Q: One valine on a strand of the target, a DUF1840 domain-containing protein from Burkholderiaceae, meets this 89-residue minibinder through both backbone hydrogen bonds and packing. How is the interface built around it?

The target: MLVKFHSNATPDVVMLRDLAGYLLGIIGKRIGSRGVILHDEVGTAIDRLETVLKEDERIAYEHGAVYHPLSRTAEPSGMGLQSRALPFLDMLREARRKDADIIWSA

The starting binder: SSEELIEAVARRLGAEVVEVIEEDGVKYVLARRDGYYFSFAARGNKYLHLADMATSRRRARELLRKFMEFLRRVGFQAVGVSYVLEVLQ

Co-folded model of the target and the binder:
């Protein structure tokens, strides 16, 4: 099942529910049927996501990426979290820059 | 045009266009970068991403099929005109 993220700041981002739930969980949101990341929450969301991505990169460096957090909930393809999160992180960055909300629906 | 947009998006992302499928005025693009396949959909001067990627063409086409089915149901609607213009420039 796919989830669509929308902001006036960027093109829409679509992703599988498992990835969406994981990324939203990182920023302190629950996926539900729909939701919002308010413009004044976006900075904190970026900080949380960047922190997790840095820690994931450090763990992958030390352990050879065998225990990537998404390998069990996403396609087991050898992709790192940073690559899979990039479209969402870019959306957050643009929303912050343009002072826009992000909404999602499933 | 959507052809110009596809070329601009691919160039910006450093990606090779692998396949384009047109359905109901929407162009669905399968692209490849650094051993990963991913998709986006374009119409006119607007596009949107499928964030999920794959390392095999077979899995990437499964994801693309799901993306197409999803957009059939919810309709193609992309906002963020200023972002699209930045990509085209």
């Amino acid at each position: 099942m796919l989830v669509k993220f929308h902001s006036n700041a960027t093109p829409d981002v679509v992703m599988l529910r498992d990835l969406a739930g994981y990324l939203l969980g990182i920023i302190g949101k629950r996926i539900g049927s729909r939701g919002v990341i308010l413009h004044d929450e976006v900075g904190t969301a970026i900080d949380r996501l960047e922190t997790v991505l840095k820690e994931d990169e450090r763990i992958a460096y030390e352990h050879g990426a065998v225990y990537h957090p998404l390998s069990r909930t996403a396609e087991p393809s050898g992709m790192g979290l940073q690559s899979r999160a990039l479209p969402f992180l870019d959306m957050l960055r643009e929303a912050r820059r343009k002072d826009a909300d992000i909404i999602w629906s499933a | 045009s959507s052809e110009e947009l596809i070329e601009a998006v691919a160039r910006r992302l450093g990606a090779e266009v692998v396949e384009v499928i047109e359905e109901d005025g929407v162009k669905y693009v399968l692209a490849r970068r650094d051993g990963y396949y991913f998709s986006f959909a374009a119409r006119g001067n607007k596009y949107l991403h499928l964030a999920d990627m794959a390392t095999s063409r077979r899995r990437a086409r499964e994801l693309l099929r799901k993306f197409m089915e999803f957009l059939r149901r919810v309709g193609f609607q992309a906002v963020g005109v200023s972002y699209v213009l930045e990509v085209l420039q």

A: All structures here, and every gain, loss or tie, are computed estimates rather than measurements. That valine is target V14. Binder H49 and A51 pair with its backbone, as neighbors do in a sheet, while binder L50, F67 and F70 gather around it.

Q: Step 1 is Y to R at position 83 of the binder. Does it bind better?

A: No, it is predicted to bind about the same. Y83, in helix 3, rests against target T10 and P11, whereas arginine finds no lasting partner, so those contacts seem dispensable. The start remains the running best.

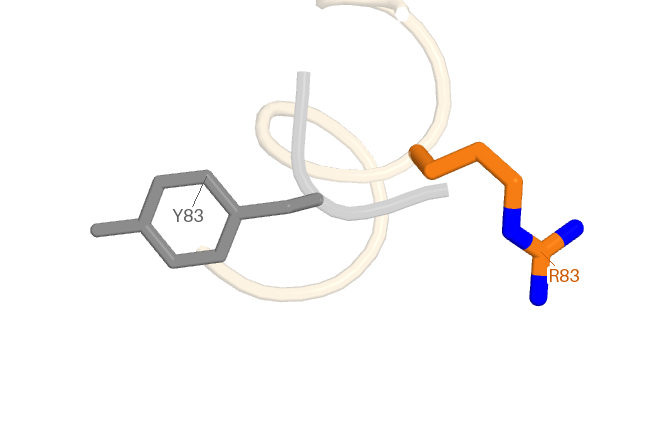
Y to R at position 83, old side chain gray and new orange, with no target residue (blue in other close-ups) near enough to draw. These views use one predicted model apiece and draw its polar contacts as dashes; only those that persist from model to model count as bonds in the text.

Q: Is binding diminished by A to S at position 51 with Y to F at position 83?

A: Yes, predicted binding is diminished. Loop residue A51 nestles against target M15 and P87, where a polar hydroxyl may be unwelcome. The variant cannot be placed reliably, however, and neither edit can be singled out.

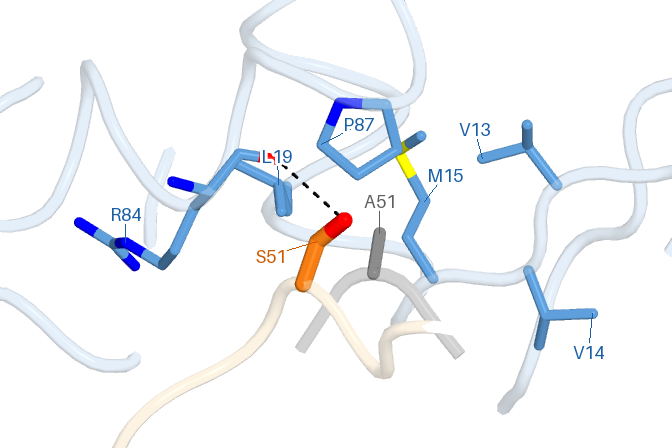
A to S at position 51, near target V14, M15 and P87.

Q: Is the interaction likely to be reinforced by Y to V at position 36 with D to N at position 52?

A: No, it is predicted to be severely undermined. Y36, on strand 3, lies against target M79. Loop residue D52 touches target M15 and L16 and hydrogen-bonds to the latter's backbone. With no trustworthy structure for the variant, the cause stays open.

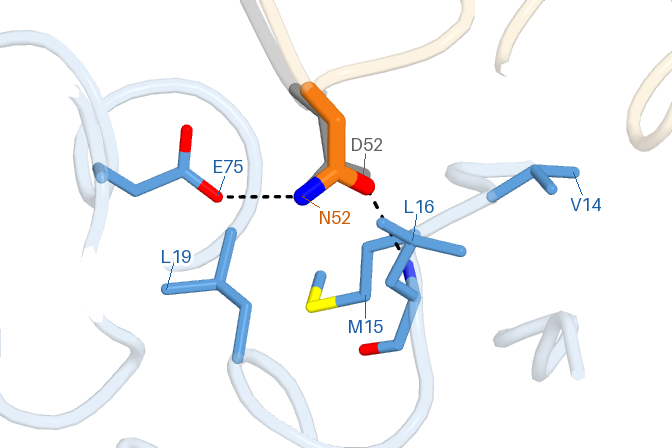
D to N at position 52, beside target M15, L16 and L19.

Q: Does L to I at position 48 with L to F at position 50 leave binding unchanged?

A: No, predicted binding goes up, making this the running best. On strand 4, I48 keeps target D12 and adds V14, while F50 reaches beyond target V14 to L2 and M15. Fuller coverage of this hydrophobic patch may explain the pair's gain. The binder also shifts: its H49 meets target P87, its V79 meets target I103, and its Y83 leaves target T10 and P11 for R34.

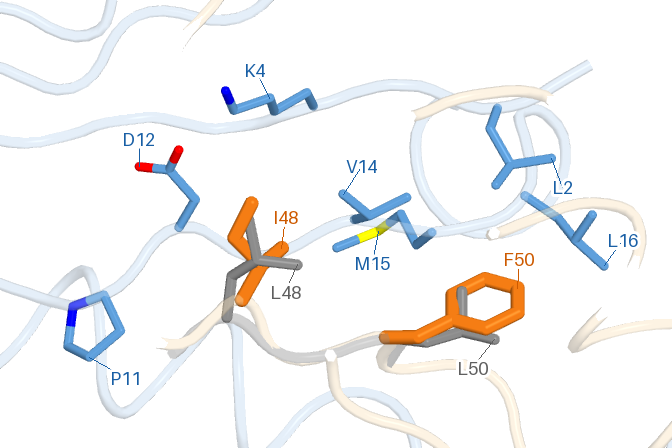
L to I at position 48 and L to F at position 50, with target L2, D12, V14 and M15.

Q: With Y to I at position 47 and A to F at position 54, does the binder hold on more tightly?

A: Seemingly not; its modelled grip loosens sharply. Y47, on strand 4, leans on target P11, and loop residue A54 grazes target M79. Losing one ring or accommodating another could be responsible, but the variant's placement is uncertain.

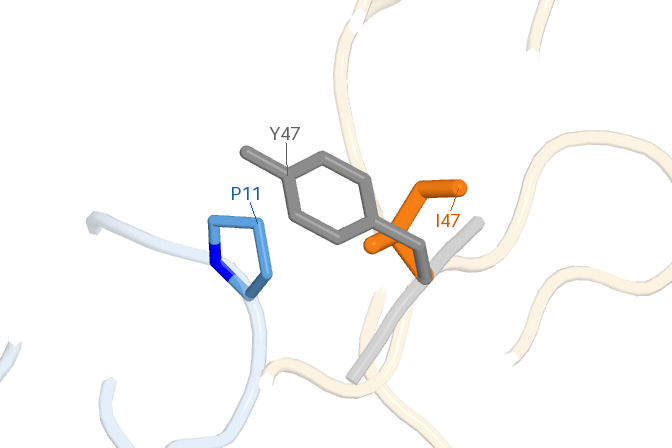
Y to I at position 47, beside target P11.

Q: Is V to S at position 81 with Y to Q at position 83 harmful or helpful?

A: Helpful, by prediction, and it becomes the running best. In helix 3, position 81 has no stable target contact either way. Y83 lies against target R34 and I103, while glutamine only brushes R34. Binder L88 gains target V36, so the helix may settle more comfortably.

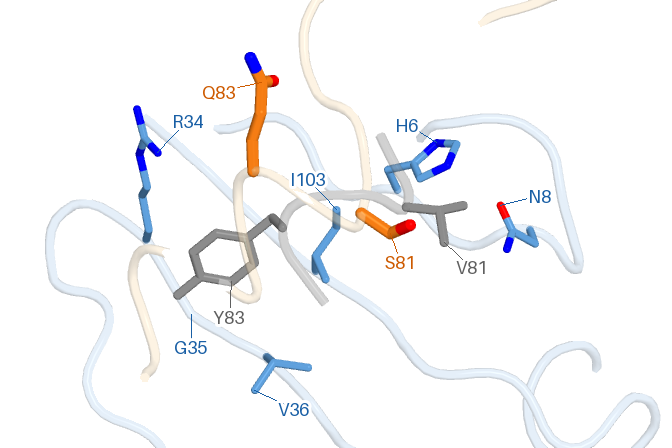
V to S at position 81 and Y to Q at position 83, with target R34, V36 and I103.

Q: Does it bind better with I to E at position 48 and D to N at position 52?

A: No, computed binding is about the same, so neither is kept. E48 trades target V14 for a salt bridge to K4, perhaps offset by the nearby negative charge of target D12. N52 preserves the aspartate's contacts, including the hydrogen bond, suggesting that charge is not essential there.

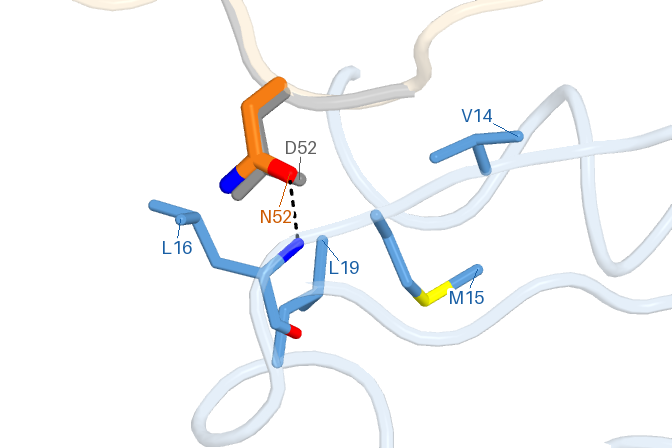
D to N at position 52, with target V14, M15 and L16.

Q: Is binding diminished by F to A at position 50 with A to L at position 78?

A: No, it is predicted to stay level, and the running best stands. A50 gives up target L2 and M15 and scarcely reaches V14. In its loop, L78 loses the alanine's faint touch on target K4. The contacts don't explain why losing the ring is tolerated.

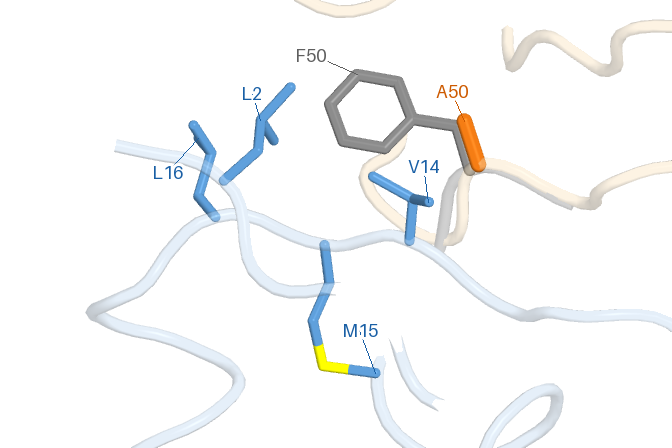
F to A at position 50, facing target L2, V14 and M15.

Q: Is Y to I at position 47, by itself, likely to reinforce the interaction?

A: No, it is expected to undermine it badly, and no dependable bound arrangement emerges. This edit therefore does damage without its partner from step 5. Aromatic rings often stack well on proline, and isoleucine probably cannot cover target P11 in the same way.

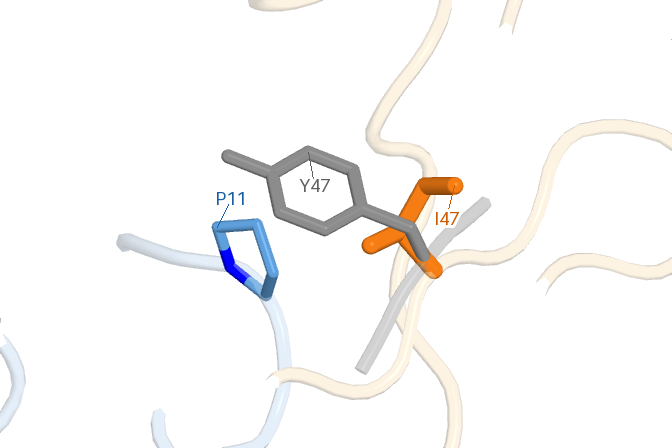
Y to I at position 47, next to target P11.

Q: Does S to A at position 56 with L to I at position 88 leave binding unchanged?

A: No, predicted binding goes down steeply. Loop residue S56 only skims target E75, and L88, in helix 3, sits against target V36. The variant has no reliable placement, and these modest contacts don't account for so large a loss.

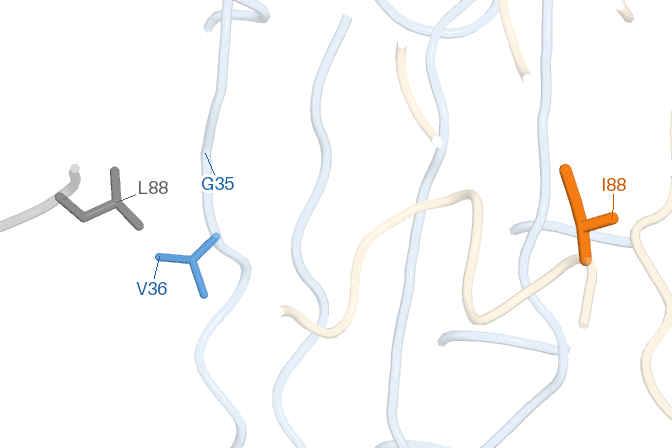
L to I at position 88, overlaid on the earlier pose beside target G35 and V36.

Q: Does Y to Q at position 36 give a tighter hold?

A: Seemingly not; the modelled grip stays similar, and the tyrosine is retained. Glutamine loses the packing and hydrogen bond to target G78 but still lies against M79, which may be enough here.

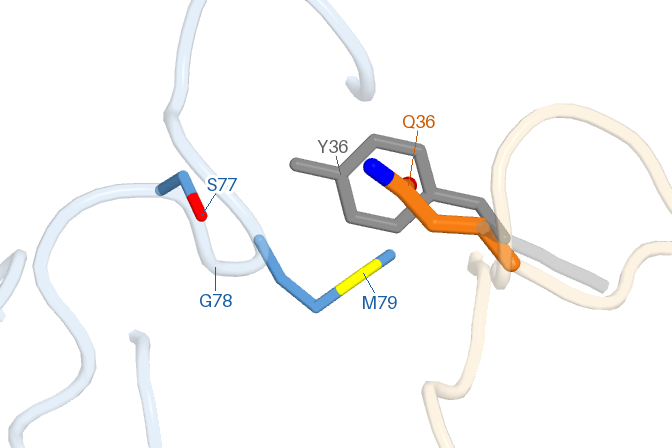
Y to Q at position 36, with target S77, G78 and M79.

Q: Is F to L at position 70 with V to L at position 79 harmful or helpful?

A: Very harmful, according to the prediction. F70, in helix 2, spans target L2, K4 and V14, and loop residue V79 touches target I103. Leucine might not bridge what the ring does, but the new arrangement is unclear and either edit could matter.

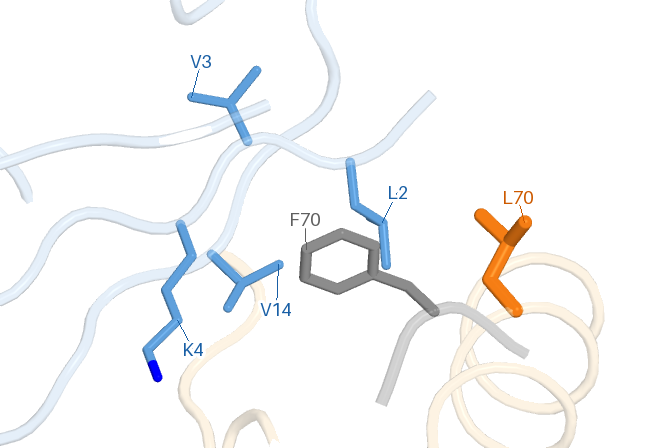
F to L at position 70, with target L2, K4 and V14.

Q: Does the binder do better with V to E at position 79?

A: Yes, it is predicted to bind better, and this becomes the running best. Glutamate leaves target I103 and only just reaches H6, while binder Q83 takes up contact with I103. No salt bridge appears, so the benefit may come indirectly from that rearrangement.

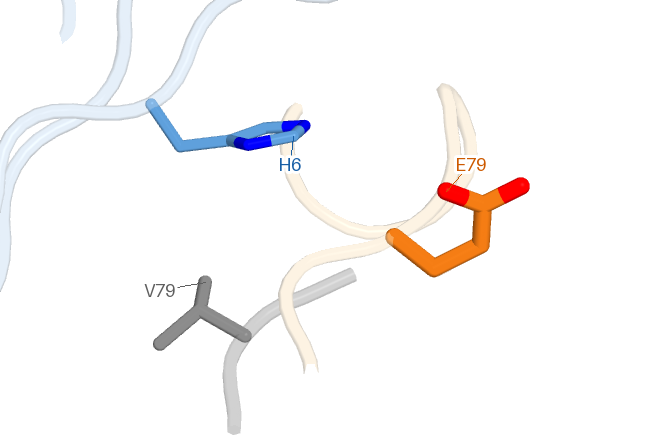
V to E at position 79 near target H6, with the old binder overlaid on the new pose.

Q: Is binding diminished by H to Q at position 49 with F to P at position 50?

A: Yes, greatly diminished in the prediction, with no convincing bound structure. H49 pairs its backbone with target D12 and V14, and F50 covers target L2, V14 and M15. Proline fits strands poorly and plausibly disrupts the pairing, though the glutamine may contribute.

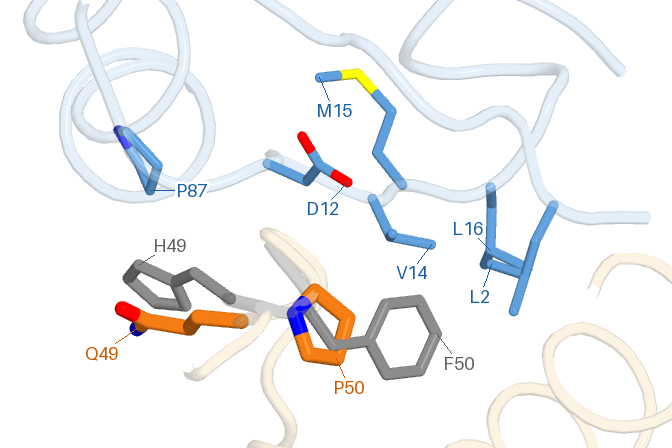
H to Q at position 49 and F to P at position 50, with target D12, V14 and P87.

Q: Is A to M at position 51 likely to reinforce the interaction?

A: No, it is predicted to undermine it. Methionine keeps the alanine's contacts and adds target V13, L19, A85 and F88, but binder M53 loses target S83. The longer side chain may crowd the loop: touching more residues need not mean fitting better.

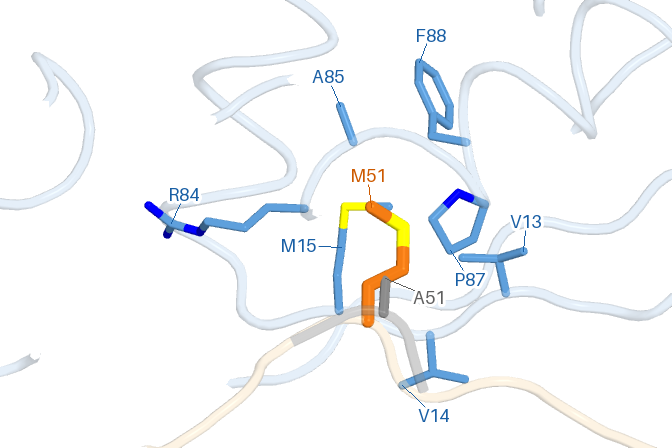
A to M at position 51, among target V13, M15, P87 and F88.

Q: Does F to L at position 50 with K to E at position 66 leave binding unchanged?

A: No, computed binding goes down. Leucine keeps target V14 but loses L2 and M15. In helix 2, K66 lightly touches target M1, L2 and L16, and glutamate misses M1. Lost packing is a doubtful explanation alone, since step 8 tolerates alanine at 50; the charge reversal may matter too.

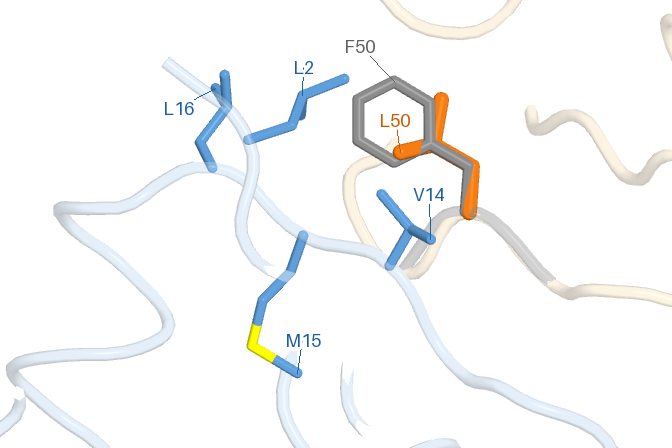
F to L at position 50, facing target L2, V14 and M15.

Q: With H to Y at position 49 and D to Y at position 52, is the hold tighter?

A: Seemingly not; the predicted grip loosens a great deal. Y49 preserves the backbone pairing and the contact with target P87. Y52 loses target M15 and L16, hydrogen bond included, which points toward position 52 without isolating it.

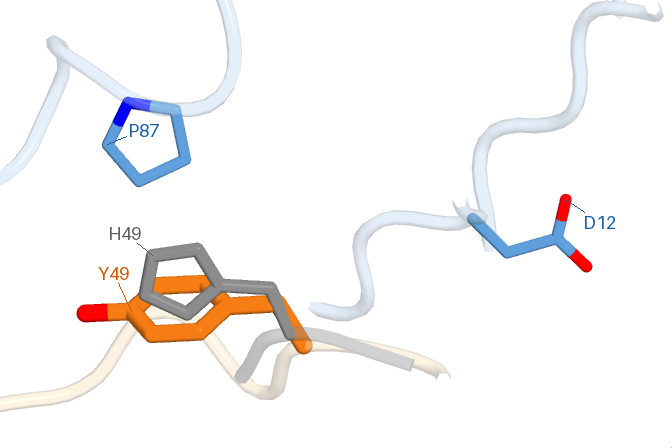
H to Y at position 49, with target D12 and P87.

Q: Is K to L at position 66 with V to K at position 84 harmful or helpful?

A: Neither, as modelled, so the running best stays. Position 66 remains at the fringe of target L2 and L16. In helix 3, K84 abandons the valine's partners, target D101 and I103, and just grazes S7. Binder Q83 and V87 also shed contacts, suggesting that this helix has some latitude.

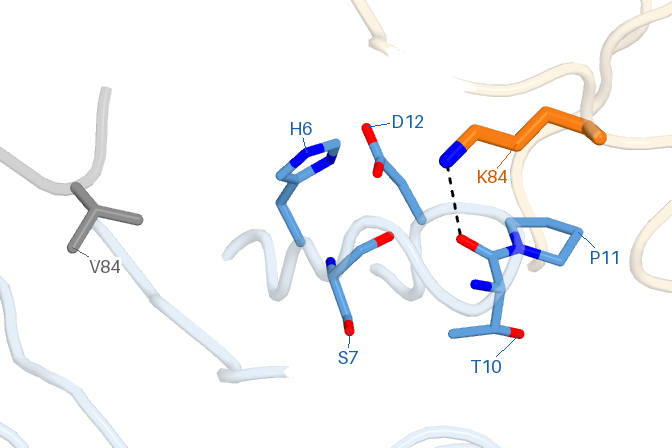
V to K at position 84 near target H6 and S7, with the old binder overlaid on the new pose.

Q: Does it bind better with H to Y at position 49 and D to L at position 52?

A: No, predicted binding is far worse, and the variant cannot be positioned with confidence. A leucine side chain cannot supply the aspartate's hydrogen bond to target L16. Yet Y49 is also present, as in step 17, so it may share the responsibility.

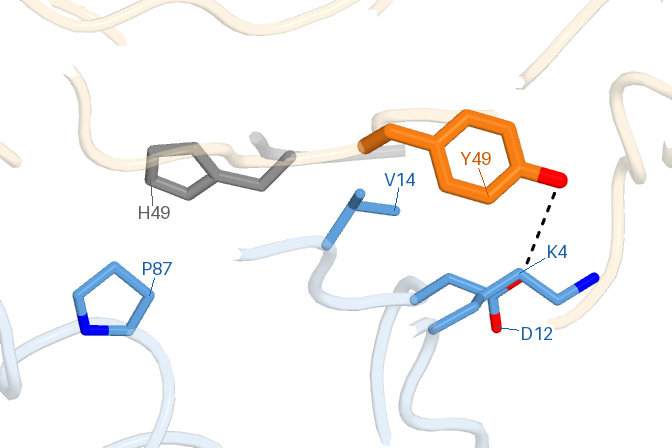
H to Y at position 49, with target K4, D12, V14 and P87.

Q: Which design ranks highest overall?

A: The one from step 13, predicted to bind far better than the start. It carries L to I at position 48, L to F at position 50, V to E at position 79, V to S at position 81 and Y to Q at position 83.

Its sequence: SSEELIEAVARRLGAEVVEVIEEDGVKYVLARRDGYYFSFAARGNKYIHFADMATSRRRARELLRKFMEFLRRVGFQAEGSSQVLEVLQ

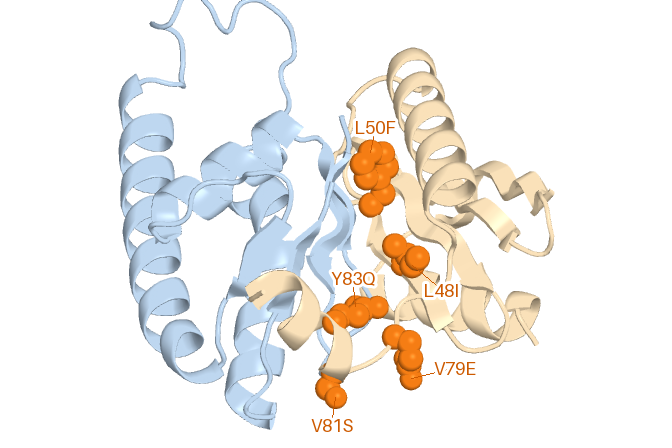
The final complex, target pale blue and binder pale orange, with side chains that differ from the start as orange spheres.

Q: What does this target want from a binder?

A: The predictions favor backbone pairing from binder positions 49 and 51 to target D12 and V14. Around it, they favor tyrosine at 47 against target P11, a small alanine at 51, and a compact polar residue at 52 that can hydrogen-bond to target L16. Binder I48, F50, F67 and F70 give target V14 a hydrophobic cover, although 48 and 50 tolerate some paired substitutions. Toward the edge, the favored binder residues are polar: E79, and S81 together with Q83.

The clearest things to avoid are isoleucine at 47 and methionine at 51. Paired edits also caution, less conclusively, against proline at 50, hydrophobic residues at 52, and replacing binder H49, F70 or L88.